Target, from the human collagen alpha-1(XVI) chain (COL16A1): GFNLIHRLSLMKTSAIKKIRNPKGPLILRLGAAPVTQPTRRVFPRGLPEEFALVLTLLLKKHTHQKTWYLFQVTDANGYPQISLEVNSQERSLELRAQGQDGDFVSCIFPVPQLFDLRWHKLMLSVAGRVASVHVDCSSASSQPLGPRRPMRPVGHVFLGLDAEQGKPVSFDLQQVHIYCDP

Starting antibody Fv, heavy and light variable domains: VH: QVQLVESGGGLVKPGGSLRLSCAASGLTFSAYWMHWIRQAPGKGLEWVSYIYQKNSNTRYADSVKGRFTISRDNAKSSLYLQMNSLRAEDTAVYYCARTFSHRYPFDYWGQGTLVTVSS VL: DIQMTQSPSSLSASVGDRVTITCQASQDISNYLNWYQQKPGKAPKLLIYAASNLHTGVPSRFSGSGSGTDFTFTISGLQPEDIATYYCQQYKDLPYTFGGGTKVEIK

Folding the sequences together gives this model.
């Protein structure tokens, strides 16, 4: 698996506050600085066709009115290749990815449980033509996903980017991993 | 092929109302933010309004705020602009256009529909 | 609101000429600047996004450059089909705003 805390250099970013947690993993407080790295440094061979994205995160009250990218990969021109978007007003996640025909394919997952100001483990799995979301111990929510273009290792990876303002979004993070065998 | 086709323009008296439609085909309509942009005859372009991929997140130019309402029906792949309390300065060709999100270009535009507000 | 000042308002040039249009933003917009072409009686067409990137299918004679507040659009060899009005547009912040346009004609 890919540990994105290391690949996005979160521990080396001084503006990101690291909060000691005597009973568990270190807490990374995001929002003070952009979290971005060139895709070639994070995913040199691109993102695999089948993968799982796992985060342990705490959403804050300030984000409850925002639409923002929890995770996004762009191309060299800043155009999106894949985005996992939090729509806080709808309390949902939307996955959008470039389709084989050049238009975007998408699916939407209701996740109201993420908005209770408590820690949650979120897993997105993409396998074949199906994408699934788990929150904590809940049953998977699965949606069909159209055929996708392979993600190319160009552009930039972003974690926590406001879709409207283009600024870093405040949230707390303990884990963010990509697994290539979901 | 992506197509955006506006309709509903016409002649209306000041203070009147008009509803514009934009029919979309050849795209996953619900995956895009939709916008209205207008152009007064012989003048430049003015952004009017946008709506997110779904429902209630809307923004308006100050010149139309309170008078215009943008909406969409994703099941019908259609965008709408309800225009109330129309004024002479609202006379323009109205275009619908799409973006992926904020800070992305208008990569497809419709051909426009003319609204004329005149006594 | 971010004001976009575009120069010149019109120009005439011969086929084959190099044409340059400038656009100035009232505040830093990074590279969030698009260029559109609008032929008479037609809708605008995206030519260039993010200041310098050609949109799919746009001929290579069109180019753009700049960042921050000062931007330049160039046609390296003007063709008869390039008769149009050209607009810059910032998309960093709401409301999105356009330059006043540059009408390009053939001598």
């Amino acid at each position: 698996g890919f540990n994105l805390i290391h690949r996005l250099s979160l521990m080396k970013t001084s503006a990101i506050k690291k909060i000691r947690n005597p009973k568990g993993p270190l807490i990374l407080r995001l929002g003070a600085a952009p979290v971005t790295q060139p895709t070639r440094r994070v995913f040199p061979r691109g993102l695999p066709e089948e993968f799982a994205l796992v985060l342990t995160l705490l959403l804050k009250k300030h984000t409850h009115q925002k639409t923002w990218y929890l995770f996004q990969v762009t191309d060299a021109n800043g155009y999106p290749q894949i985005s996992l978007e939090v729509n806080s007003q709808e309390r949902s996640l939307e996955l959008r990815a470039q389709g084989q025909d050049g238009d975007f394919v998408s699916c939407i997952f209701p996740v109201p449980q993420l908005f209770d100001l408590r820690w949650h483990k979120l897993m997105l799995s993409v396998a074949g033509r199906v994408a699934s979301v788990h929150v904590d111990c809940s049953s998977a929510s699965s949606q069909p996903l159209g055929p996708r273009r392979p993600m190319r290792p160009v552009g930039h990876v972003f974690l926590g980017l406001d879709a409207e303002q283009g600024k870093p979004v405040s949230f707390d993070l303990q884990q963010v991993h990509i697994y290539c065998d979901p | 092929q992506v197509q955006l086709v506006e309709s509903g323009g016409g002649l209306v008296k000041p203070g009147g109302s008009l509803r514009l439609s934009c029919a979309a085909s050849g795209l996953t309509f619900s995956a895009y933010w939709m916008h209205w942009i207008r152009q007064a005859p012989g003048k430049g372009l003015e952004w009017v309004s946008y709506i997110y991929q779904k429902n209630s997140n809307t923004r308006y130019a100050d010149s139309v705020k309170g008078r215009f309402t943008i909406s969409r029906d994703n099941a019908k792949s259609s965008l709408y602009l309800q225009m109330n309390s129309l004024r002479a300065e609202d006379t323009a060709v109205y275009y619908c256009a799409r973006t992926f999100s904020h800070r992305y270009p208008f990569d497809y535009w419709g051909q426009g529909t003319l609204v004329t507000v005149s006594s | 609101d971010i004001q976009m000042t575009q120069s010149p308002s019109s120009l005439s040039a011969s086929v084959g000429d190099r044409v340059t249009i400038t656009c100035q933003a009232s505040q830093d917009i990074s590279n969030y600047l698009n260029w559109y072409q609008q032929k008479p009686g037609k809708a605008p067409k995206l030519l260039i996004y993010a200041a310098s990137n050609l949109h799919t299918g746009v001929p290579s004679r069109f180019s753009g450059s700049g960042s921050g507040t000062d931007f330049t659009f160039t046609i390296s060899g003007l063709q008869p089909e390039d008769i149009a009005t050209y607009y810059c547009q910032q998309y960093k912040d709401l409301p999105y705003t356009f330059g006043g346009g540059t009408k390009v004609e053939i001598k």

The site lay across several target strands and the loops beside them. The strands presented aromatic side chains (Tyr69, Phe104) among charged ones (Glu85, Glu94, Arg96, Asp103), while the loops contributed Asn77 to Pro80, Gln89, Glu90 and Ala163 to Gly166. Residues were numbered sequentially along each chain, and every antibody residue is labelled heavy or light. All structures and binding outcomes were computed, and none was measured.

## Round 1: heavy F100E

The first swap was heavy F100E, in CDR-H3, and predicted binding worsened relative to the start. Neither design could be placed reliably on the target, so no contact accounted for the difference. Exchanging an aromatic ring for a carboxylate may have made the loop harder to bury. The starting design was kept.

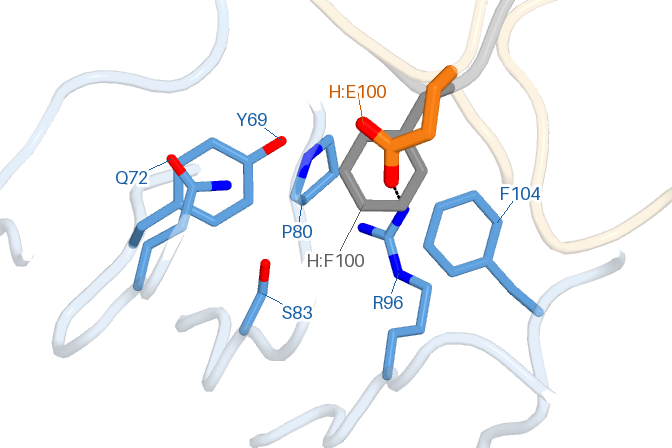
Heavy F100E is shown near target Tyr69, Pro80, Arg96 and Phe104, with the old side chain gray, the new one orange and the target's residues blue. The close-ups each come from a single predicted structure, whose polar contacts are dashed; the text follows the consensus of the predictions, so the two can differ.

## Round 2: light K92D

With light K92D included, the antibody was predicted to outbind the starting design. The complex now had a defined arrangement, although light Asp92, in CDR-L3, formed no consistent contact with the target. The charge reversal presumably acted indirectly, perhaps through loop conformation or longer-range electrostatics. The swap was carried forward.

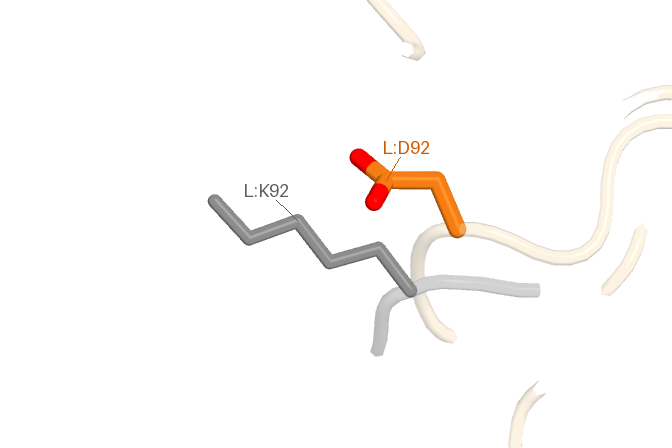
Light K92D is shown with no target residue close enough to be drawn.

## Round 3: heavy Y50I

The heavy Y50I variant was set against the best design so far, and its predicted binding was far inferior. Heavy Tyr50, in CDR-H2, had formed a hydrogen bond to target Glu164, and with isoleucine the antibody no longer had a dependable position on the target. Isoleucine is shorter and has no hydroxyl to offer a carboxylate, which likely explained the loss. Tyrosine was retained.

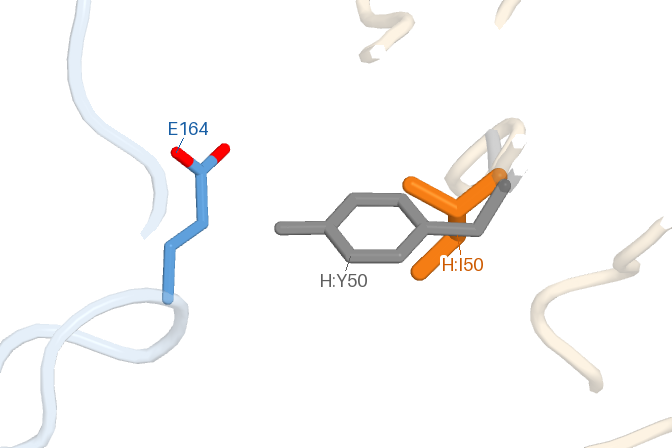
Heavy Y50I is shown beside target Glu164.

## Round 4: heavy Q53K and S56W

This round concerned heavy Q53K and S56W, both in CDR-H2, and modelled binding worsened. Heavy Gln53 had hydrogen-bonded to target Glu85 and rested against target Arg96, whereas heavy Ser56 had no regular partner. The variant's placement was too uncertain to assign new contacts. A lysine near that arginine could have been responsible, as could the bulk of tryptophan. Neither swap was kept.

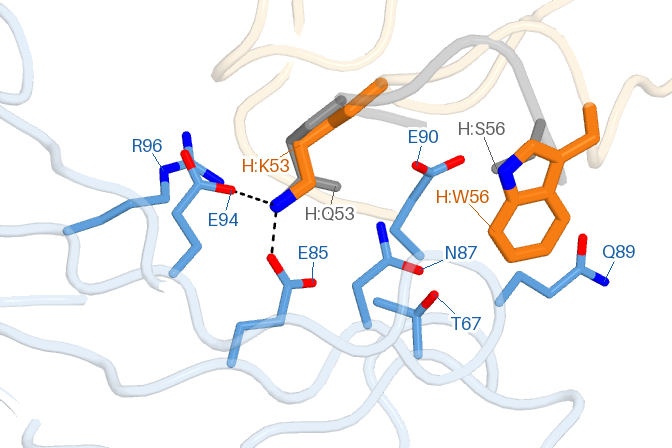
Heavy Q53K and S56W are shown among target Glu85, Asn87, Glu90, Glu94 and Arg96.

## Round 5: heavy L27Y and R98H

Carrying heavy L27Y and R98H, the antibody was predicted to track the best design so far closely. Heavy position 27, in CDR-H1, only grazed target Asp103 as either leucine or tyrosine. In CDR-H3, heavy His98 did not replace the salt bridge that arginine had made to the same aspartate.

Elsewhere, heavy Asn57 and His102 gained hydrogen bonds to target Gln89 and Ala163, respectively, while heavy Tyr32 and light Asn53 lost packing contacts. These gains and losses may have cancelled, and the pair was not adopted.

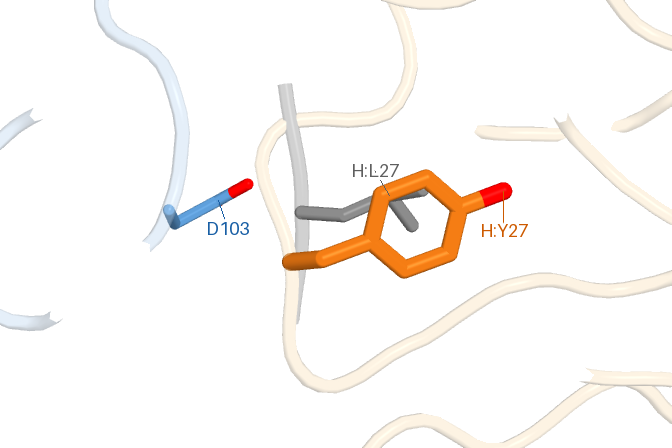
Heavy L27Y is shown beside target Asp103.

## Round 6: heavy L27F and H102G

The variant with heavy L27F and H102G was compared with the best design so far, and its computed binding was far superior. Heavy Phe27 remained at the margin of target Asp103. In CDR-H3, heavy His102 had lain against target Glu164 and bonded to its backbone, whereas glycine formed a backbone-to-backbone hydrogen bond with target Ala163. Heavy Arg103 also settled against target Gly166, although target Asp103 lost its salt bridge to heavy Arg98 and its packing with heavy Tyr32.

Glycine's small size and flexibility plausibly let the two loops fit more closely, but its effect was not separated from that of the phenylalanine. Both swaps were carried forward.

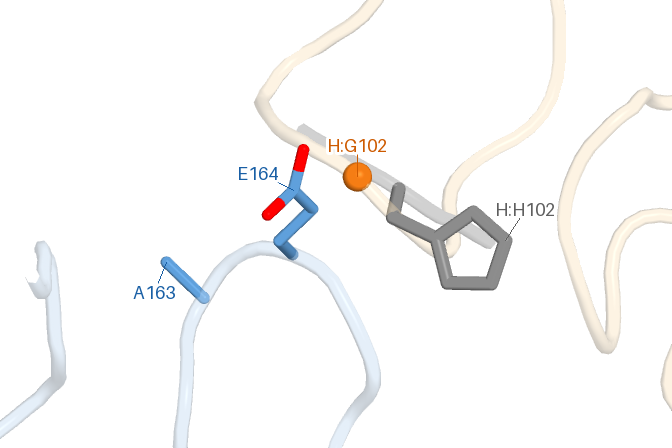
Heavy H102G is shown with target Ala163 and Glu164.

## Round 7: heavy Y52T and R103H

The next swaps were heavy Y52T and R103H, and predicted binding held about level. In CDR-H2, threonine gave up the contact that heavy Tyr52 had made with target Thr67. In CDR-H3, heavy His103 preserved arginine's contacts with target Gln165 and Gly166 and added main-chain hydrogen bonds to target Ala163 and Glu164.

Among other shifts, heavy Asn57 gained a hydrogen bond to target Thr67 and light Tyr49 lost one to target Asn77. The changes appeared to offset one another, and the best design so far stood.

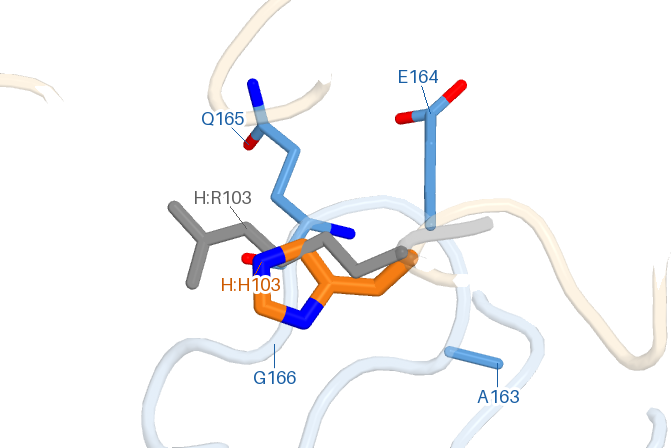
Heavy R103H is shown along target Ala163 to Gly166.

## Round 8: heavy Q53N and R103S

With heavy Q53N and R103S in place, the antibody was expected to underperform the best design so far by a wide margin. Heavy Gln53 had hydrogen-bonded to both target Glu85 and Glu94, but the shorter asparagine reached only the latter. Heavy Ser103 bonded to the backbone of target Ala163 and lacked arginine's contacts with target Gln165 and Gly166.

Heavy Thr28, Lys54 and Asn57 also lost contacts, for which new packing in CDR-H1 apparently did not compensate. Side-chain reach may have mattered at either edited position, and both swaps were dropped.

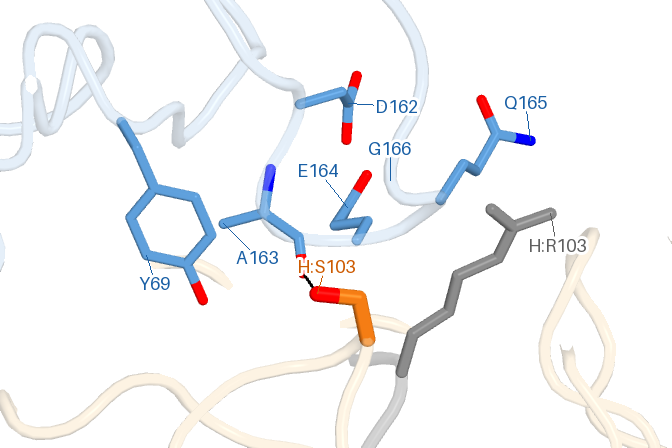
Heavy R103S is shown with target Tyr69 and Asp162 to Gly166.

## Round 9: heavy Y50K and R59Q

The variant bearing heavy Y50K and R59Q was weighed against the best design so far, and its predicted binding was inferior. Both original CDR-H2 residues had pressed against target Glu164, with heavy Tyr50 supplying a hydrogen bond and heavy Arg59 a salt bridge. Heavy Lys50 took over the salt bridge, but heavy Gln59 found no stable partner, and hydrogen bonds to target Gln72, Asn77 and Gln89 disappeared elsewhere. Charge alone seemed a poor substitute for charge combined with the tyrosine's ring and hydroxyl. The pair was discarded.

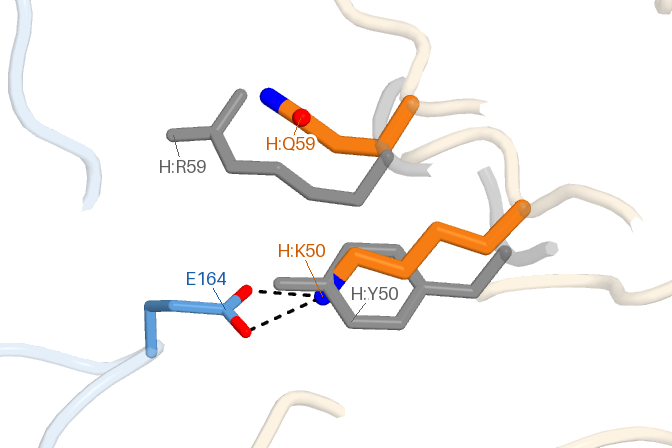
Heavy Y50K and R59Q are shown around target Glu164.

## Round 10: heavy Y32F and G102H

This round paired heavy Y32F with G102H, and modelled binding worsened sharply. Heavy Tyr32, in CDR-H1, had hydrogen-bonded to target Asp103 and leaned on target Phe104, while heavy Gly102 had bonded to the backbone of target Ala163. The variant yielded no trustworthy binding geometry. The result fitted a preference for glycine at heavy position 102, though the missing tyrosine hydroxyl could also have contributed. Neither swap was retained.

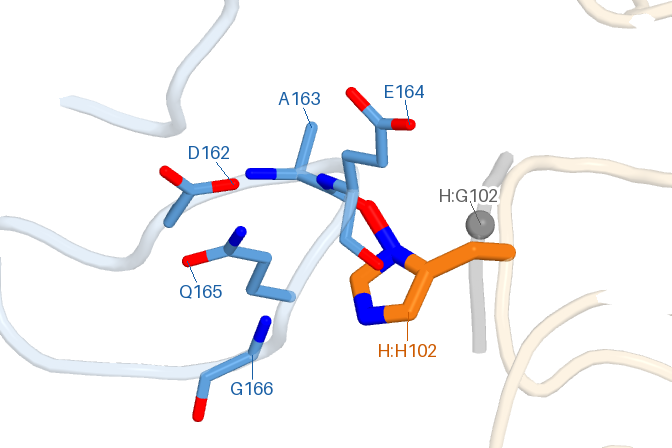
Heavy G102H is shown beside target Asp162 to Gly166.

## Round 11: heavy K54R and R59K

With heavy K54R and R59K included, the antibody was predicted to outbind the best design so far slightly. Heavy Lys54 had simply rested against target Glu90. Arginine kept that contact, reached target Ile108 and formed salt bridges with target Glu90 and Glu94. Heavy Lys59 preserved the salt bridge to target Glu164 without arginine's packing, and nearby heavy Ser56 and Asn57 gained hydrogen bonds to target Asn87.

The broad guanidinium group of heavy Arg54 probably suited the neighbouring glutamates, although neither CDR-H2 swap was tested alone. Both were carried forward.

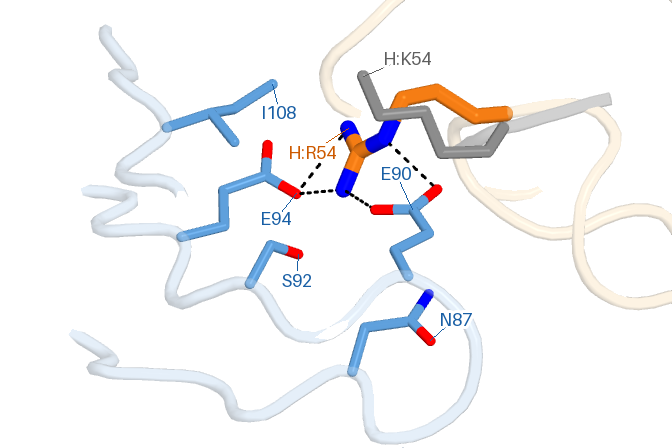
Heavy K54R is shown among target Asn87, Glu90, Glu94 and Ile108.

## Round 12: heavy Q53K and Y104N

The variant with heavy Q53K and Y104N was set against the best design so far, and its computed binding was far inferior. Heavy Gln53 had bridged target Glu85 and Glu94, while heavy Tyr104, in CDR-H3, had hydrogen-bonded to target Gln72 and lain against target Tyr79 and Pro80. No reliable complex emerged after the swaps. Despite the nearby acids, lysine at heavy position 53 again accompanied a decline, but removal of the tyrosine ring might have been enough to cause this one. Both were set aside.

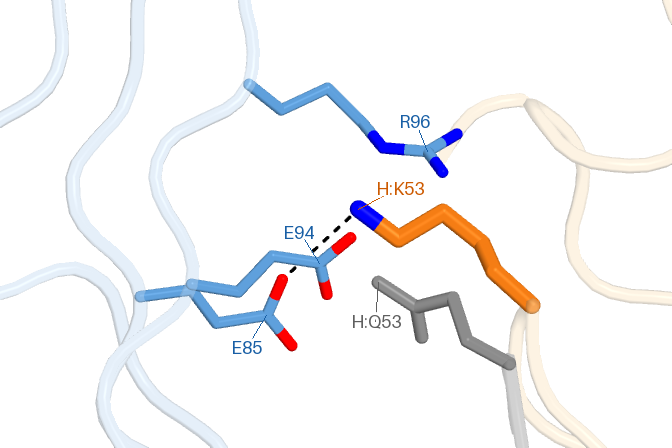
Heavy Q53K is shown with target Glu85, Glu94 and Arg96.

## Round 13: heavy A31E and S101M

The swaps examined here were heavy A31E and S101M, and predicted binding fell steeply. The backbone of heavy Ala31, in CDR-H1, had hydrogen-bonded to target Arg96, and heavy Ser101, in CDR-H3, had bonded to target Tyr69 and Arg96. The variant's orientation on the target was unresolved. Methionine lacks serine's hydroxyl, and either larger side chain may have crowded the arginine, outweighing any attraction from the new glutamate. The pair was not kept.

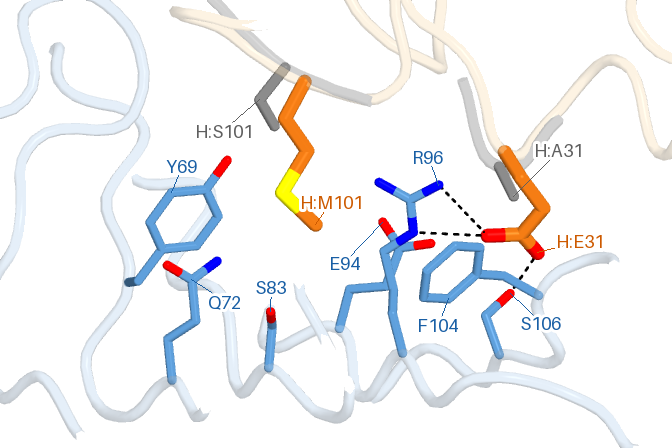
Heavy S101M and A31E are shown near target Tyr69, Arg96 and Phe104.

## Round 14: heavy Y104V

With heavy Y104V present, the antibody was expected to fall far short of the best design so far. Valine still touched target Tyr79 but lost tyrosine's contact with target Pro80 and its hydrogen bond to target Gln72. Heavy Thr28, Gln53 and Ser56 also lost hydrogen bonds, while heavy Tyr52 and Ser101 gained contacts. This single swap suggested that the position needed tyrosine's reach and polar tip as well as a nonpolar surface. Tyrosine stayed.

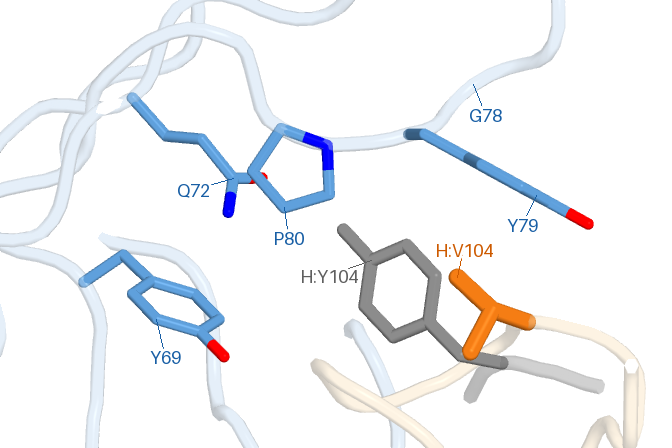
Heavy Y104V is shown with target Gln72, Tyr79 and Pro80.

## The resulting design

The best design overall came from round 11 and carried light K92D with heavy L27F, K54R, R59K and H102G. Its predicted binding was far better than that of the start, and its interface was modelled with confidence.

Final sequence: VH: QVQLVESGGGLVKPGGSLRLSCAASGFTFSAYWMHWIRQAPGKGLEWVSYIYQRNSNTKYADSVKGRFTISRDNAKSSLYLQMNSLRAEDTAVYYCARTFSGRYPFDYWGQGTLVTVSS VL: DIQMTQSPSSLSASVGDRVTITCQASQDISNYLNWYQQKPGKAPKLLIYAASNLHTGVPSRFSGSGSGTDFTFTISGLQPEDIATYYCQQYDDLPYTFGGGTKVEIK

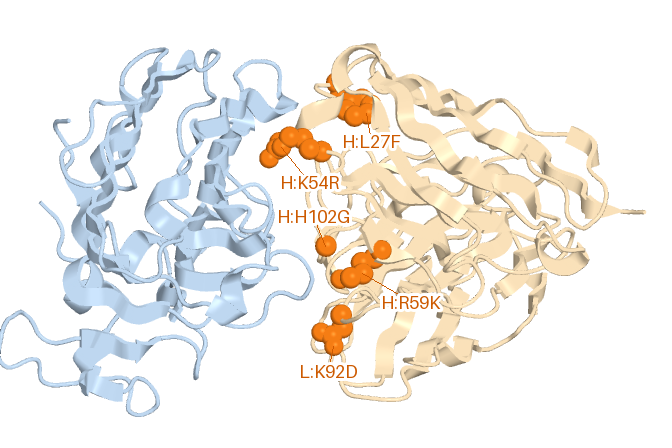
The whole final complex is shown with the target pale blue, the antibody pale orange and the side chains that differ from the start as orange spheres.

## What the predictions favored

The heavy chain carried most of the interface. In CDR-H3, the predictions favored aromatic residues flanking small ones: heavy Phe100 against target Tyr69, Pro80, Arg96 and Phe104, and heavy Tyr104 against target Gln72, Tyr79 and Pro80. Between them, heavy Ser101 and Gly102 made close hydrogen bonds, and heavy position 103 reached target Gln165 and Gly166 as arginine or histidine. In CDR-H1, heavy Thr28 and Tyr32 bonded to target Asp103.

The target's acids were best met by hydrogen-bond donors and positive charges in CDR-H2: heavy Tyr50 and a basic residue at heavy position 59 for target Glu164, and heavy Gln53 and Arg54 for target Glu85, Glu90 and Glu94. Light Tyr49 and Asn53 held target Asn77, and aspartate was preferred to lysine at light position 92 despite lacking a steady contact.

Single swaps argued against an acid at heavy position 100 and against smaller aliphatic residues at heavy positions 50 and 104. With less certainty, paired swaps argued against lysine or asparagine at heavy position 53 and against added bulk at heavy positions 31, 101 and 102.